Substitutions in a minibinder against the 10 kDa chaperonin

The target is the 10 kDa chaperonin from Actinomycetota.

Target sequence: MLRPLFDQVVIKELEPDRMRKSGLLVPQGTHDLPPNEGIVLAVGDGPPDLPDFKMPVAPGDHVVFPRSAGVWVEIEDERLLVCRVREILGIIEPVRPPDEDAG

Starting binder sequence: NPLSGESRRERYRRLYREARPEALEVLARMQRERGMSDEEADQAMERFERTFALFADAPEEMMRVFRMMVEGILAQ

All structures and outcomes described here are computed predictions, with no measurement of affinity behind them.

1. The first variant changes binder Glu61 to Ser and Met68 to Thr, both in helix 3. Glu61 lies near the like charge of target Glu15, while Met68 rests against target Lys12, Leu41 and Glu78. The variant scores below the starting design, which remains the incumbent. No reliable bound pose emerges. A short threonine probably cannot span the surface that methionine covers, although the two substitutions are not separated.

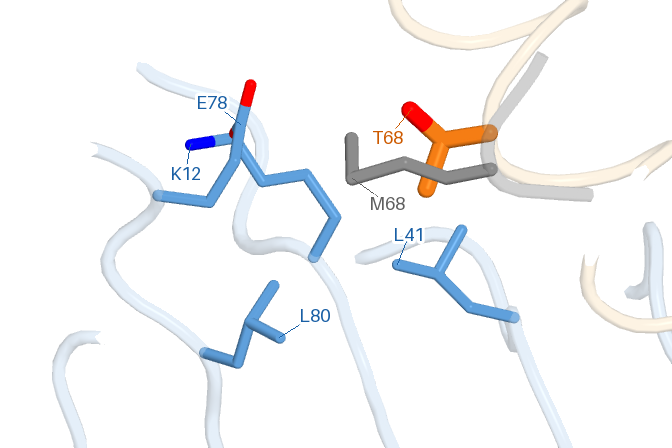
Binder Met68 to Thr beside target Lys12, Leu41, Glu78 and Leu80, with the old side chain in gray, the new one in orange and target residues in blue. Dashes in these pictures mark polar contacts in a single prediction; the text follows the consensus of the predictions, so the two can differ.

2. Binder Thr51 to Gln in helix 2 is paired with Gly72 to Trp in helix 3. Thr51 contacts target Ile39, and Gly72 grazes target Met1, Leu41, Ala42 and Pro59. The pair is predicted to weaken binding and is dropped. The variant cannot be placed with confidence. Tryptophan may be too bulky where glycine lets the helix approach closely, but the longer, polar glutamine could also contribute.

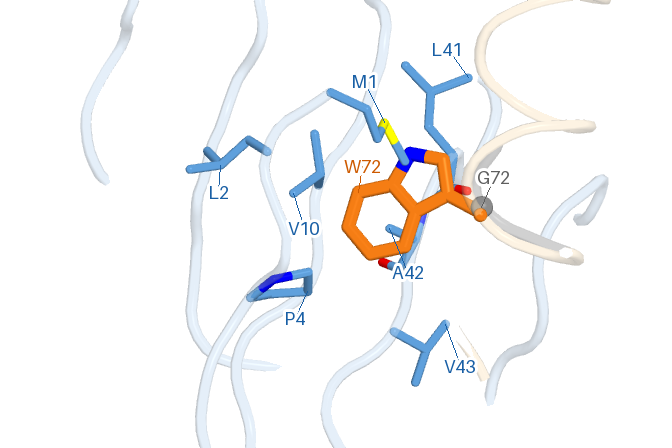
Binder Gly72 to Trp, laid onto the earlier design's pose, near target Met1, Val10, Leu41 and Ala42.

3. This variant combines binder Arg13 to Phe in helix 1 with Glu71 to Lys in helix 3. Arg13 only brushes Pro98 and Asp99 in the target's C-terminal tail, whereas Glu71 lies against target Met1. The result is inferior by the score, and neither change is kept. Its binding mode is uncertain. Reversing the charge beside the target's N terminus is a plausible cost, though it is not tested alone.

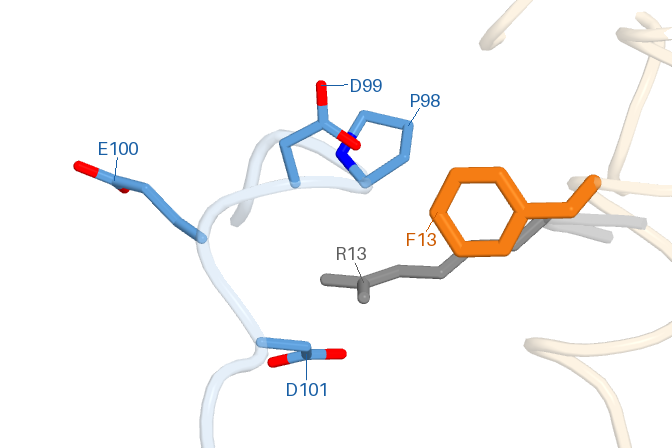
Binder Arg13 to Phe, superposed on the earlier design's pose, with target Pro98, Asp99, Glu100 and Asp101.

4. Two substitutions fall in binder helix 3: Glu61 to Gln, near target Glu15, and Val65 to Ala, where valine meets target Lys12. The variant is expected to be a weaker binder than the incumbent and is set aside. It yields no dependable pose. Any relief of charge repulsion is perhaps outweighed by the loss of valine's nonpolar bulk.

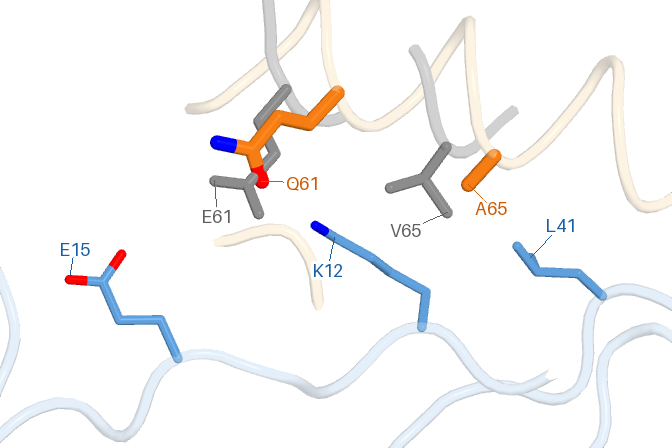
Binder Glu61 to Gln and Val65 to Ala, with target Lys12, Glu15 and Leu41.

5. Binder Arg13 to Glu reverses a helix 1 charge in glancing contact with target Pro98 and Asp99. The variant scores about level with the incumbent, which is retained. The pose is too uncertain to assign contacts to the glutamate, but the result suggests that this arginine contributes little.

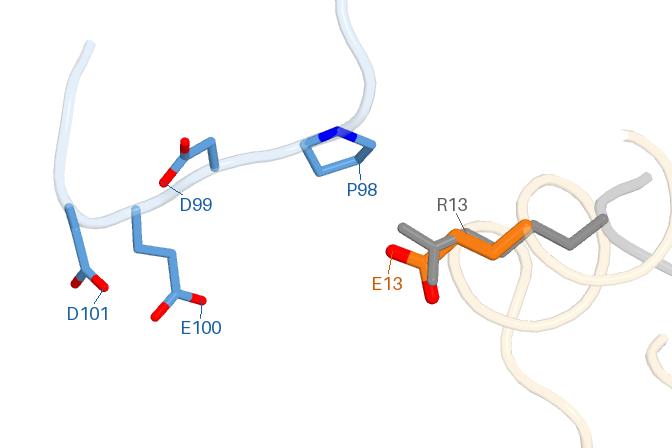
Binder Arg13 to Glu alongside target Pro98, Asp99, Glu100 and Asp101.

6. Binder Arg64 to Gln alters a helix 3 residue that forms a salt bridge with target Glu78. The substitution is predicted to weaken binding and is not adopted. No well-defined complex results. Glutamine can donate hydrogen bonds but carries no charge, so the missing ion pair is the likely cause.

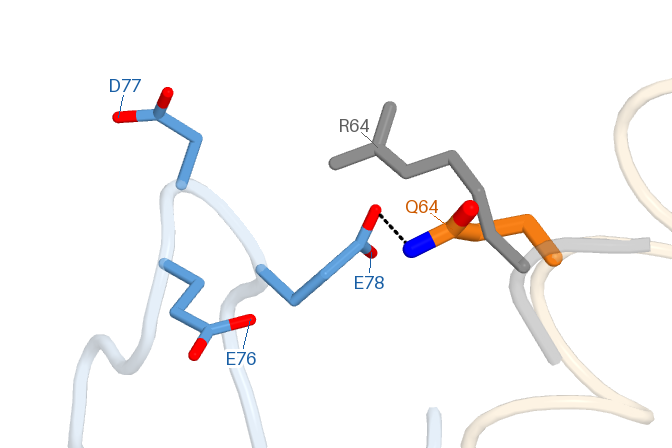
Binder Arg64 to Gln opposite target Glu76, Asp77 and Glu78.

7. Binder Arg17 to Glu reverses a helix 1 charge that has no persistent contact with the target. Predicted binding is essentially unchanged, and the incumbent stands. Glu17 also makes no lasting contact. Binder Arg9 gives up its packing and hydrogen bond with target Asp101 for contact with target Pro97, and binder Gln76 leaves target Pro59. These peripheral contacts appear to matter little.

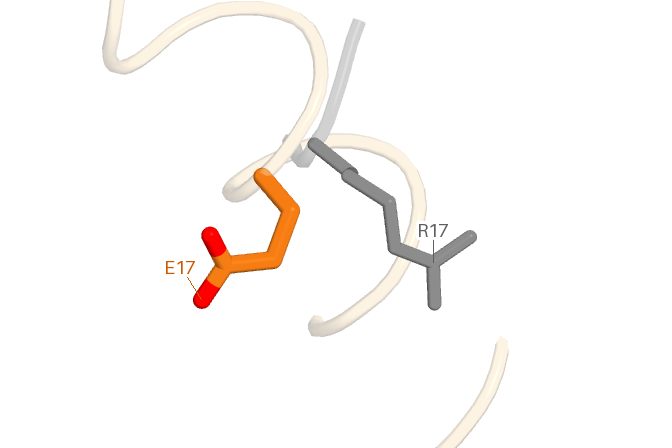
Binder Arg17 to Glu, with no target residue near enough to be drawn.

8. At the binder's C terminus, Gln76 to Ile replaces a residue that leans on target Pro59. The variant is comparable by the score and is not carried forward. Isoleucine finds no stable partner, binder Met68 gains contact with target Met1, and binder Arg9 again releases target Asp101. Extra hydrophobicity probably offers little at a chain end that does not stay against the target.

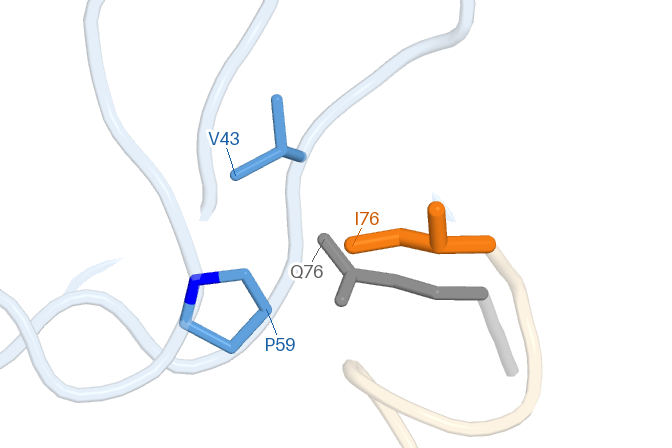
Binder Gln76 to Ile near target Val43 and Pro59.

9. Binder Arg8 to Ala in helix 1 accompanies Thr51 to Val in helix 2. Arg8 has no regular partner on the target, while Thr51 sits against target Ile39. The variant scores above the starting design and becomes the incumbent, with both substitutions. Ala8 remains out of contact and Val51 only skims Ile39. Binder Arg50 gains a salt bridge with target Asp61, while binder Arg9 loses its hold on target Asp101. Valine, similar in shape to threonine but lacking its hydroxyl, may suit this nonpolar spot, and the new ion pair may help, but neither substitution can be credited alone.

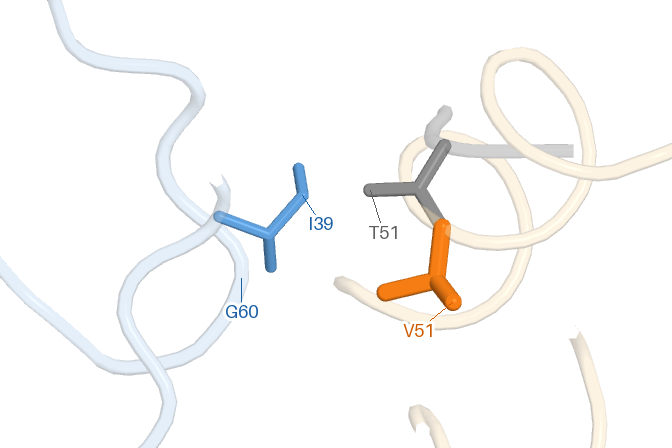
Binder Thr51 to Val beside target Ile39 and Gly60.

10. Binder Ile73 to Met changes a helix 3 residue that rests on target Pro59. The substitution is predicted to strengthen binding and joins the incumbent. Met73 keeps the proline contact, and binder Arg9, Tyr12 and Arg50 now reach target Pro98, Pro97 and Gly60, respectively. Unbranched, flexible methionine may fit the proline ring more easily, and it is generally more compatible with a helix than isoleucine.

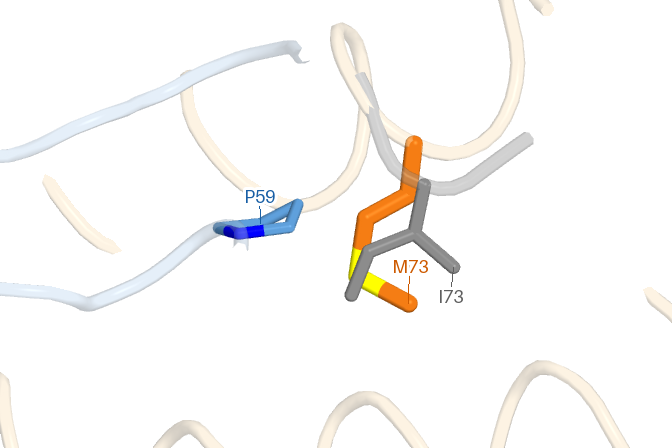
Binder Ile73 to Met next to target Pro59.

11. Binder Arg64 to Ser and Leu74 to Ile are made together in helix 3. Arg64 pairs with target Glu78 while lying near the positive charge of target Lys12, and Leu74 has no sustained target contact. The variant scores far below the incumbent and is discarded. Ser64 scarcely reaches Glu78, and Ile74 stays off the interface. Binder Leu54 loses a backbone hydrogen bond to target Arg18, and binder Met68 and Ala75 part from target Met1 and Arg3, respectively. The lost salt bridge is the likeliest cause, in line with variant 6.

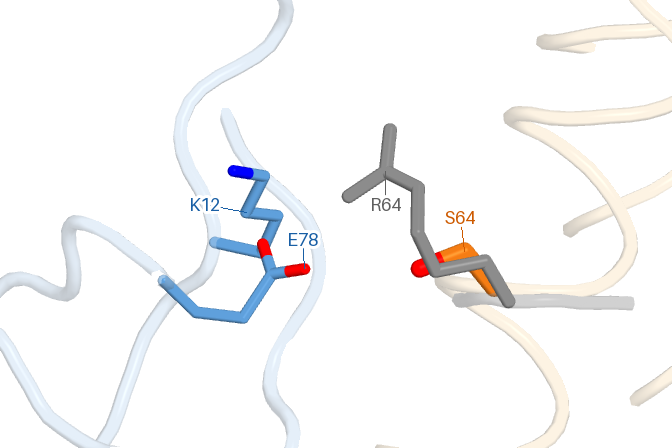
Binder Arg64 to Ser, from the double substitution, with target Lys12 and Glu78.

12. Binder Arg64 to Ser is now made alone, again replacing the partner of target Glu78. This variant is expected to be a much weaker binder, so the arginine stays. Serine forms a hydrogen bond with Glu78, but target Arg18 loses both its hydrogen bond with binder Leu54 and its salt bridge with binder Asp57. Binder Arg9 also leaves target Pro98. The serine thus suffices for a large predicted loss. Together with the glutamine result, this suggests that a neutral hydrogen bond cannot replace a long, positively charged side chain here.

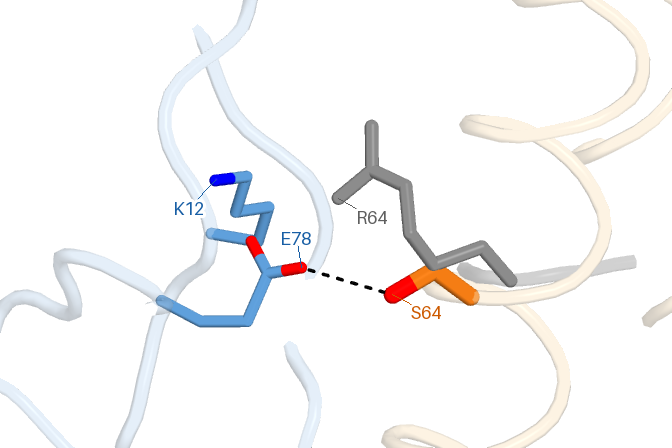
Binder Arg64 to Ser as a single substitution, with target Lys12 and Glu78.

13. In binder helix 2, Arg50 to His is combined with Phe55 to Ile. Arg50 lies against target Gly60 and Asp61, forming a salt bridge with the latter, and Phe55 covers target Leu14 and Arg18. The variant is markedly inferior by the score and is not kept. The pose shifts, with His50 meeting target His62 and Pro94 and Ile55 retaining only Leu14. Binder Val51 and Val65 settle onto target Ile39, but binder Arg9 and Tyr12 leave the target's tail, and the hydrogen bond from binder Leu54 to Arg18 disappears. The lost charge, the lost aromatic surface or both may be responsible.

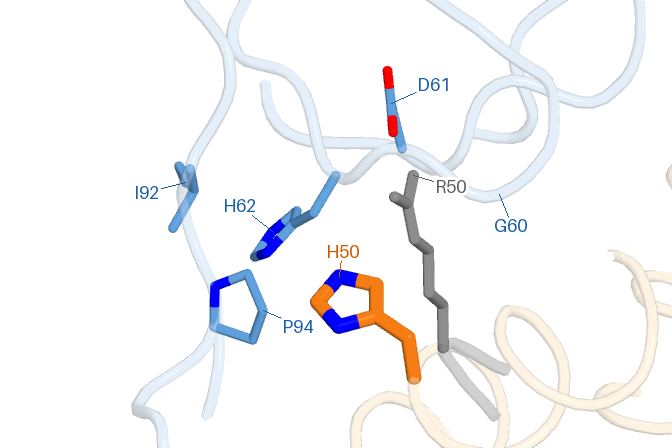
Binder Arg50 to His among target Gly60, Asp61, His62 and Pro94.

14. Binder Arg47 to Gln in helix 2 comes with Asp57 to Leu in the following loop. Arg47 contacts target Pro59, and Asp57 forms salt bridges with target Arg18 and Lys21. The pair is predicted to weaken binding greatly, leaving the incumbent in place. No trustworthy pose is obtained. Leucine cannot complement the basic target residues, which is a likely penalty, although the change at position 47 may share the blame.

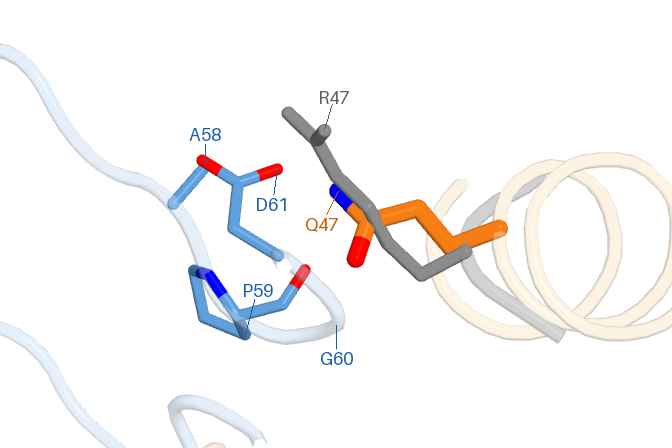
Binder Arg47 to Gln, laid onto the earlier design's pose, with target Ala58, Pro59, Gly60 and Asp61.

15. Binder Arg11 to Glu reverses the charge of a helix 1 residue with no consistent target contact. The variant is superior by the score and becomes the incumbent. Glu11 does not engage the target either. Binder Arg47, Val51 and Val65 gain contact with target Ala58, Gly60 and Ile39, respectively, while binder Arg9 and Tyr12 release the target's tail and binder Arg50 leaves Gly60. No direct contact explains the gain, which may arise from altered electrostatics in the arginine-rich helix.

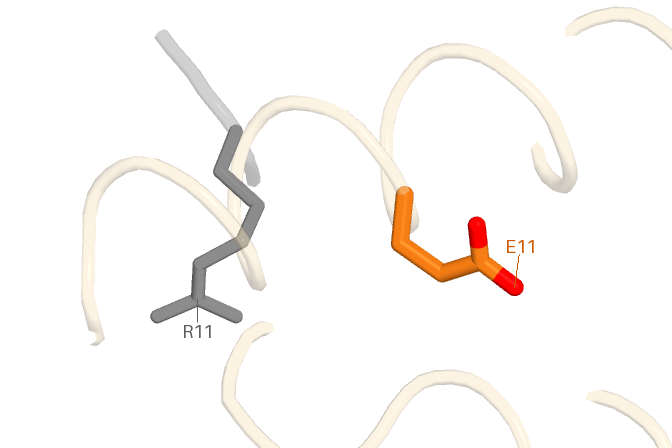
Binder Arg11 to Glu, with the old binder laid onto the new pose and no target residue close enough to show.

16. Binder Met69 to Tyr replaces a helix 3 side chain that lies on target Gly60. The variant scores far below the incumbent, and methionine is retained. Its position on the target is unresolved. Contact with a glycine implies a close approach to the backbone, where a rigid aromatic ring probably fits less well than a flexible chain.

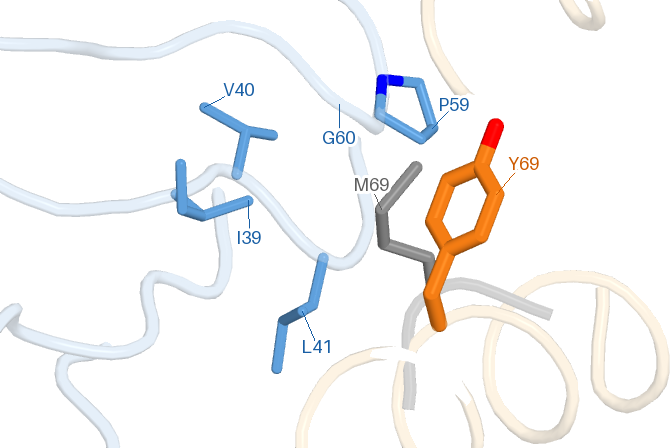
Binder Met69 to Tyr near target Ile39, Leu41, Pro59 and Gly60.

17. Binder Arg47 to Phe changes a helix 2 residue that now lies along target Ala58, Gly60 and Asp61 and hydrogen-bonds to the backbone of target Pro59. The variant is expected to be a far weaker binder and is rejected. The complex is not modelled with confidence. Phenylalanine supplies neither a side-chain hydrogen bond nor a positive charge near Asp61, which plausibly accounts for the loss.

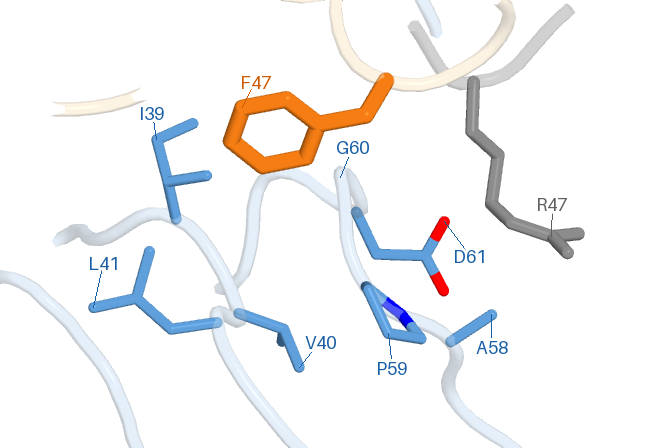
Binder Arg47 to Phe with target Ile39, Ala58, Pro59, Gly60 and Asp61.

18. Binder Arg9 to Ala and Arg13 to Glu are combined in helix 1. In the incumbent, Arg9 has no stable target contact and Arg13 just grazes target Ala102. The pair is predicted to strengthen binding, and both substitutions are kept. Neither new residue holds a contact with the target, so the interface offers no direct explanation. Reduced positive charge on helix 1 may help, but Arg13 to Glu alone made little difference in the starting design, and Arg9 to Ala is not tested separately.

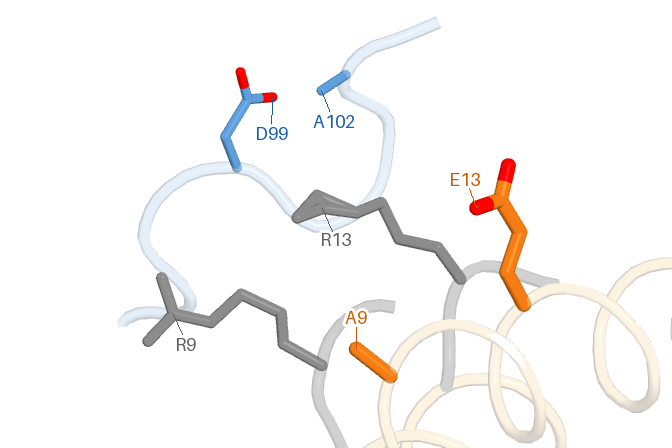
Binder Arg9 to Ala and Arg13 to Glu, with target Asp99 and Ala102.

The best design overall is variant 18, which is expected to be a far stronger binder than the starting design. It carries Arg8 to Ala, Arg9 to Ala, Arg11 to Glu, Arg13 to Glu, Thr51 to Val and Ile73 to Met, and its interface is predicted with confidence.

Final binder sequence: NPLSGESAAEEYERLYREARPEALEVLARMQRERGMSDEEADQAMERFERVFALFADAPEEMMRVFRMMVEGMLAQ

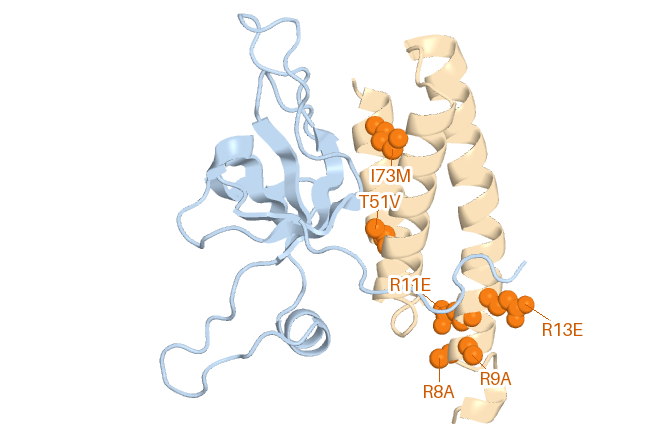
The whole final complex, with the target in pale blue, the binder in pale orange and side chains that differ from the start as orange spheres.

The predictions favor an interface carried by binder helices 2 and 3 and the loop between them, with a nonpolar centre. Binder Val51 and Val65 meet target Ile39, and binder Leu54 and Phe55 cover target Leu14. Flexible methionines appear to suit the neighbouring surface: binder Met68 spans target Met1, Lys12, Leu41 and Glu78, while binder Met69 and Met73 lie on target Gly60 and Pro59, respectively.

Around this centre, they favor complementary charges. The clearest cases are binder Arg64, paired with target Glu78, and binder Arg47, bonded to the backbone of target Pro59. Binder Arg50 pairs with target Asp61, binder Asp57 with target Arg18 and Lys21, and binder Glu61 with target Arg18, although these positions are only varied alongside others. Helix 1 need not grip the target's tail, and replacing its arginines with alanine or glutamate is neutral or accompanies a predicted gain.

The predictions disfavor neutral polar residues at binder position 64 and aromatic rings at positions 47 and 69. Less certainly, because the evidence comes from paired substitutions, they also argue against shrinking binder Phe55, Val65 or Met68, enlarging Gly72, removing the charge of Arg50 or Asp57, and reversing that of Glu71.